Substitutions in a nanobody designed against a Flavobacterium response regulator

Target, a response regulator from an unclassified Flavobacterium (possibly one domain of it): NNIQVDLTAGQIFNVLVVDDNSINQLITKKIIEKYNYKCTVVDSGLAALEMLDTLQFDVILMDINMPVMNGFETTRRIRRKGINTSIIALTAFDKEEISEEAIAAGINDILIKPFAPALLVKTINQLIYKVAEGPLV

Starting nanobody, numbered sequentially along the chain: QVQLAETGGGLVQPGGARTLSCAASESITSFSGMGWYRQAPGKPRELVAEIFLDGYTEYGDSLKGRFTISRDNAANTVNLQMNNLAPEDTALYYCNAHRSDGYKTYDYWGQGTQVTVSS

All structures and effects described here were computed rather than measured by experiment.

Introducing L53V+Y56N+S100Y+T105S gave looser predicted binding than the starting design, which remained the running best. In CDR2, Y56 had lain against target L49, E50 and D53 and hydrogen-bonded to D53 and K81, whereas N56 reached only target L46. V53 merely grazed target V68. In CDR3, Y100 added packing but lacked the serine's hydrogen bonds to target N70, and S105 lost those to target E73 and R76. No single substitution could be blamed.

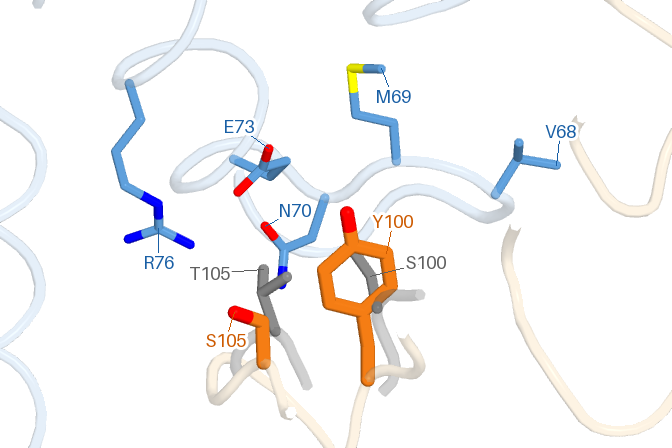
S100Y and T105S near target V68, M69, N70, E73 and R76, with old side chains in gray, new ones in orange and target residues in blue. Each close-up shows one of several predicted models, with close polar atoms joined by dashes; the description keeps to bonds found in a majority of the models.

Carrying E58Y+H98Y+G102L+T105E, the nanobody was predicted to be a much weaker binder than the running best, and could not be placed reliably on the target. Binder E58 had formed salt bridges with target R80 and K81, H98 had hydrogen-bonded to target R77, and the G102 backbone to target N70. T105E may have brought a repelling charge near target E73, but its effect was not isolated.

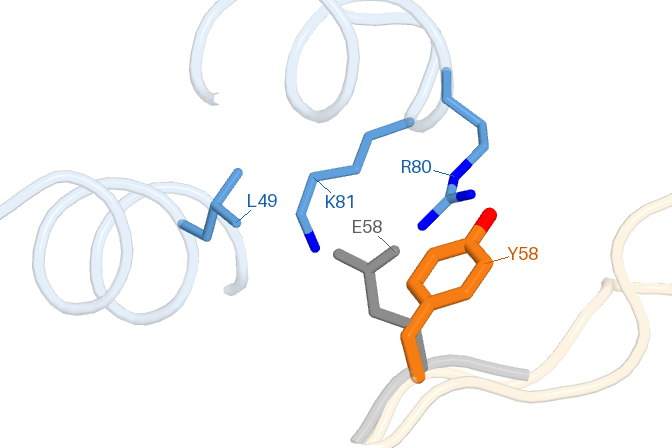
E58Y, overlaid on the earlier pose, near target L49, R80 and K81.

All told, the F52W+D54E+Y56H+S100K variant was expected to bind far more weakly. Binder F52 had packed against target L46 and M69, D54 against L46, and S100 against M69 and N70. Three side chains grew and the well-connected Y56 was replaced, but with no dependable model of the complex, the cause remained open.

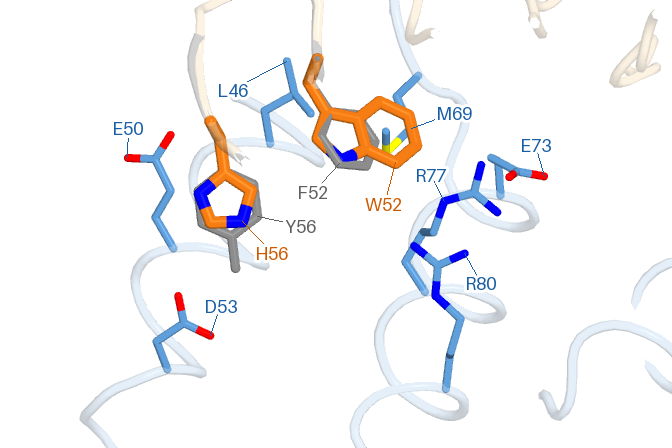
Y56H and F52W, overlaid on the earlier pose, near target L46, E50, D53, M69, E73, R77 and R80.

With G102P alone, predicted binding became much looser, and no convincing binding mode emerged. Glycine 102 began a run of three CDR3 residues that hydrogen-bonded to target N70 through their backbone. Proline lacks an amide hydrogen and restricts the backbone, so it probably disrupted a loop shape that glycine allowed.

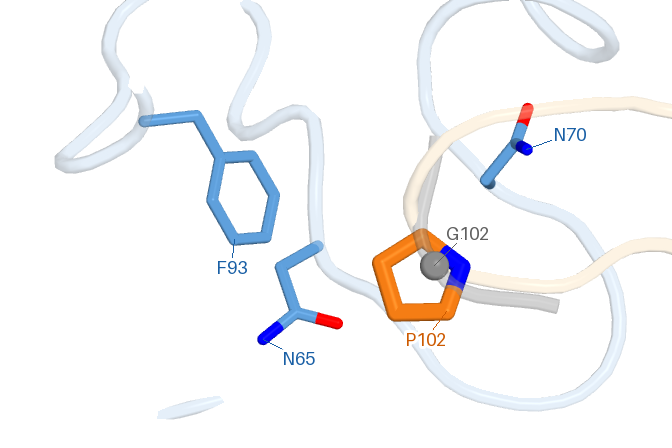
G102P near target N65, N70 and F93.

Y56G made the nanobody a weaker predicted binder than the running best. Glycine only brushed target L46, giving up the tyrosine's packing and its hydrogen bonds to target D53 and K81. Binder Y37 and E50 also lost their bonds to target R80, and new bonds from E58 and T105 evidently did not compensate. The ring and hydroxyl of Y56 appeared to steady this side of the interface.

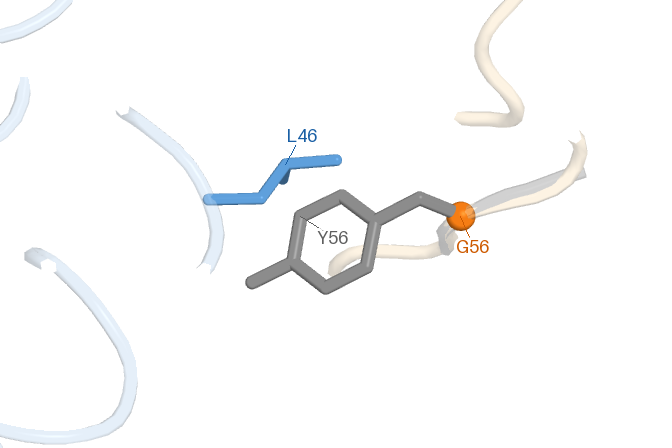
Y56G near target L46, with the old binder overlaid on the new pose.

The E58N variant bound far more weakly in the prediction, and its position on the target was uncertain. The CDR2 glutamate had paired with target R80 and K81. Asparagine offers these long, basic side chains neither an opposite charge nor much surface to rest on, which may explain the loss.

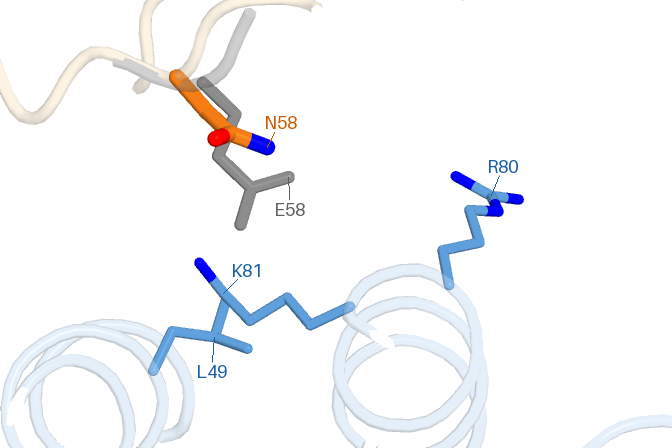
E58N near target L49, R80 and K81.

Introducing S32L led to much looser computed binding, with no trustworthy complex. In CDR1, S32 had sat against target V68 and hydrogen-bonded to its backbone. Leucine removed the hydroxyl and added bulk where there may have been little room.

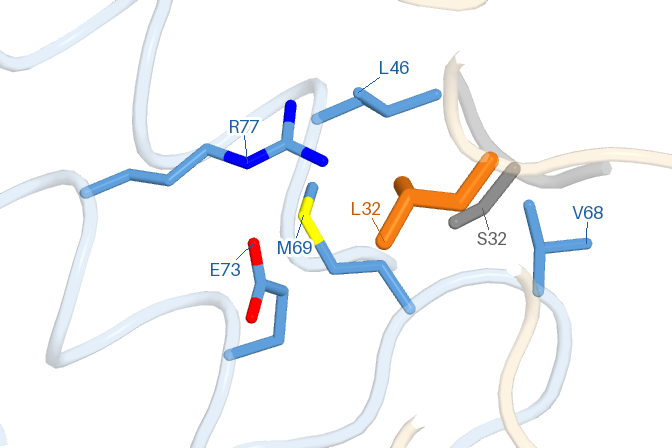
S32L near target L46, V68, M69, E73 and R77.

Carrying S32Y, the nanobody was probably a far weaker binder than the running best, and it too lacked a reliable modelled position. Tyrosine has a hydroxyl, but holds it much farther from the backbone than serine does. Together with S32L, this suggested that the spot beside target V68 did not suit large side chains.

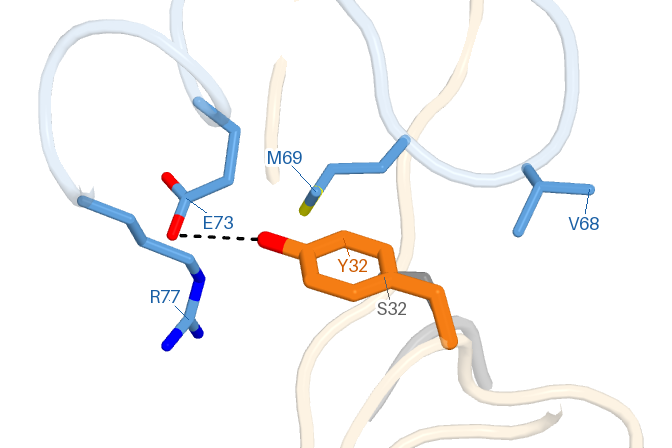
S32Y near target V68, M69, E73 and R77.

The S32G+E50I+G102L+Y103E variant was predicted to bind far more weakly, and no credible complex was obtained. Binder E50 had formed salt bridges with target R77 and R80, which isoleucine cannot make. Y103 had packed against target F72, F93, E97 and I98 and hydrogen-bonded to E97, so a glutamate would have faced a largely hydrophobic patch and a like charge. These losses could not be separated from the changes at 32 and 102.

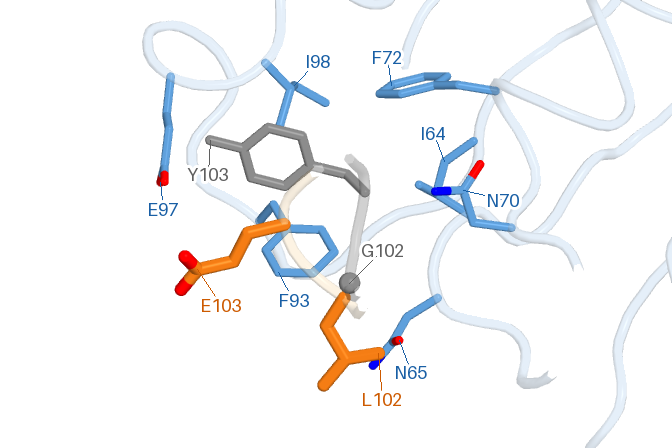
Y103E and G102L, overlaid on the earlier pose, near target I64, N65, N70, F72, F93, E97 and I98.

With E58Y alone, predicted binding tightened, and this design became the running best. The salt bridges to target R80 and K81 gave way to packing against the same two residues. An aromatic ring can lie along arginine and lysine side chains, which may be why tyrosine could replace the charge when asparagine could not. The earlier four-substitution design containing E58Y therefore probably suffered from its CDR3 changes.

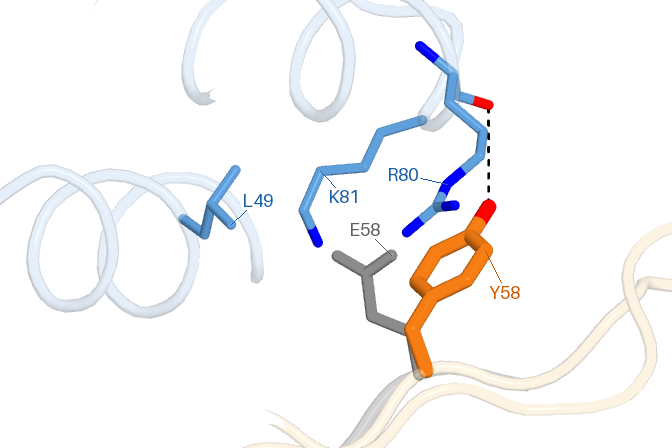
E58Y near target L49, R80 and K81.

With T105S added to E58Y, the nanobody was a stronger predicted binder than the running best, and the substitution was carried forward. Serine kept the hydrogen bond and packing that threonine made with target E73 in the E58Y design, so the methyl group seemed dispensable. Binder H98 moved from target R77 to E73, and S32 lost its hydrogen bond to target V68. These contacts did not explain the gain.

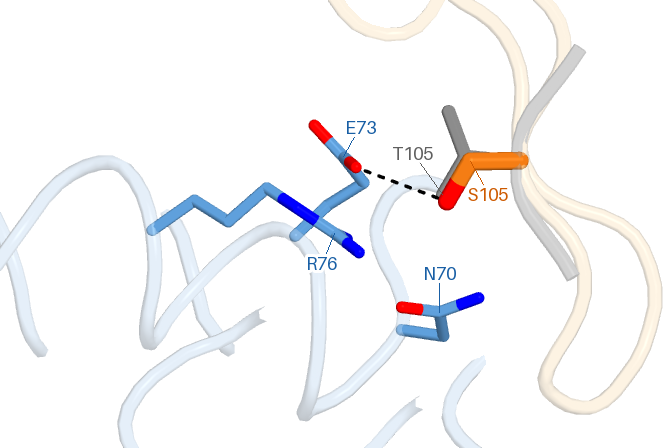
T105S near target N70, E73 and R76.

Overall, the E50N+L53W+S100F+Y103F variant was computed to bind far more weakly than the running best, with no well-defined placement. It removed the binder's E50 charge facing target R77 and R80, the Y103 hydroxyl available to target E97, and the small serine beside target M69 and N70. It also enlarged L53, which had only skimmed target L46 and V68. Any of these could have contributed.

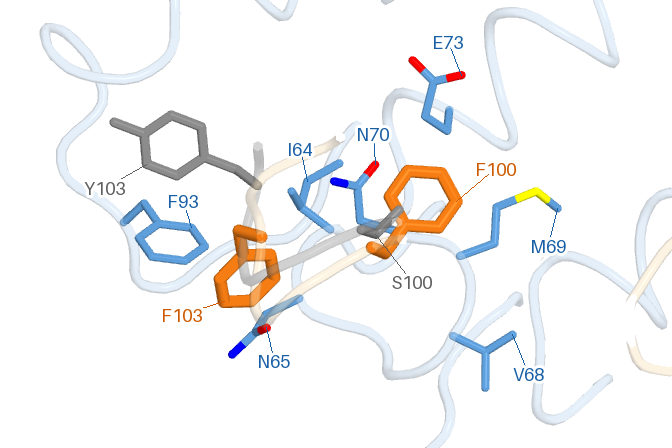
Y103F and S100F, overlaid on the earlier pose, near target I64, N65, V68, M69, N70, E73 and F93.

Introducing S32W+L53K+G102Q+S105H loosened predicted binding greatly and left the complex unresolved. Three small binder residues grew at once: S32 against target V68 and M69, G102 at N70, and S105 at E73. Crowding was plausible and agreed with the earlier results at position 32, although it was not tested separately here.

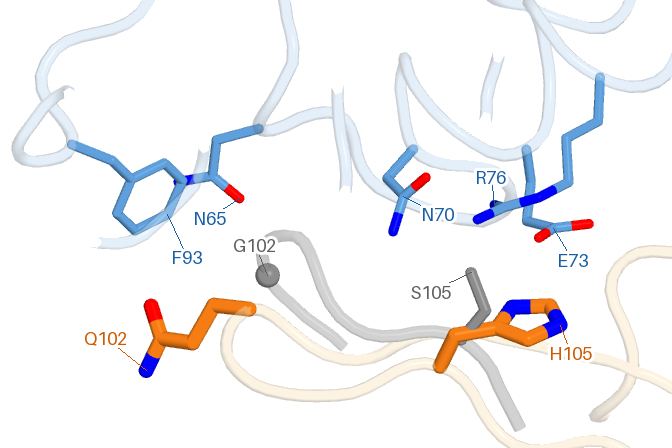
S105H and G102Q, overlaid on the earlier pose, near target N65, N70, E73, R76 and F93.

Carrying S32A+F52W+Y56R+Y58L, the nanobody was expected to be a much weaker binder than the running best, and could not be positioned with confidence. Binder F52 had fitted among target L46, L49, M69 and R77, where tryptophan may have been too large. The design also gave up both CDR2 tyrosines, which had covered target L49, E50, D53, R80 and K81. It therefore said little about alanine at 32.

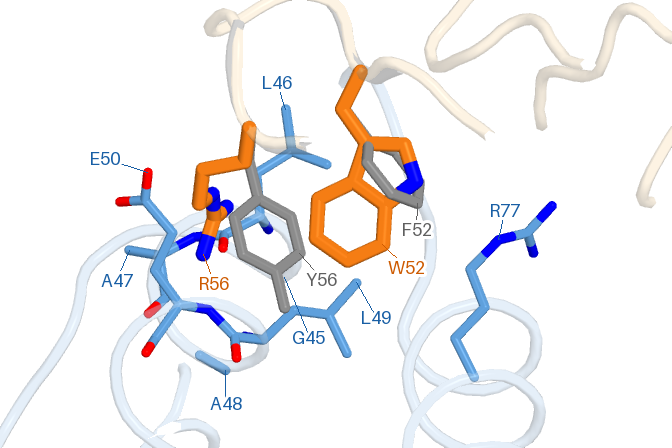
Y56R and F52W, overlaid on the earlier pose, near target L46, L49, E50 and R77.

All told, the D54N+T57K+Y58D+H98S variant was predicted to bind more strongly, and it replaced the running best. Binder N54 still packed against target L46 but no longer held a negative charge near target E50. D58 exchanged the tyrosine's packing for a salt bridge with target R80. S98 hydrogen-bonded to target R77, whereas H98 had rested on target E73, and position 57 made no consistent contact before or after. Reduced repulsion and new polar bonds were plausible reasons, but no substitution could be credited individually.

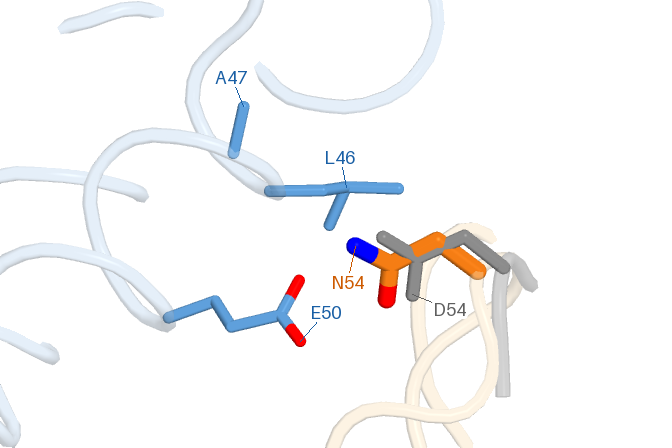
D54N near target L46, A47 and E50.

This design, D54N+T57K+Y58D+H98S+T105S relative to the start, was the best overall. Its interface was modelled with confidence, and its predicted binding was far stronger than that of the starting nanobody.

Final sequence: QVQLAETGGGLVQPGGARTLSCAASESITSFSGMGWYRQAPGKPRELVAEIFLNGYKDYGDSLKGRFTISRDNAANTVNLQMNNLAPEDTALYYCNASRSDGYKSYDYWGQGTQVTVSS

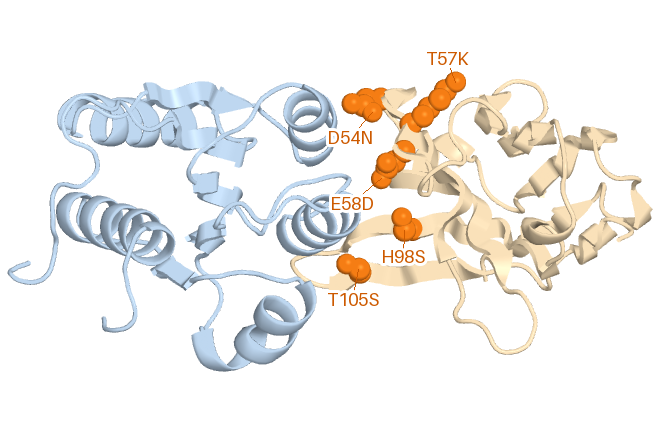
The final complex, with the target in pale blue, the binder in pale orange and side chains that differ from the start as orange spheres.

For the target's basic patch of R77, R80 and K81, the predictions favored an acid or tyrosine at binder position 58. The best design also engaged this patch through E50, S98 and framework residues Y37 and L47. It kept aromatic residues at three sites: F52 on target L46, L49 and M69; Y56 on target L49, E50, D53 and K81; and Y103 on target F72, F93, E97 and I98. Of these, only Y56 was tested alone. Neutral N54 near target E50 was favored as part of a group.

Along target V68, M69, N70 and E73, the predictions favored small residues, namely serine at binder positions 32, 100 and 105 and glycine at 102, with the backbone of 102 to 104 free to bond to N70. The clearest things to avoid were bulk at 32, proline at 102, glycine at 56 and asparagine at 58.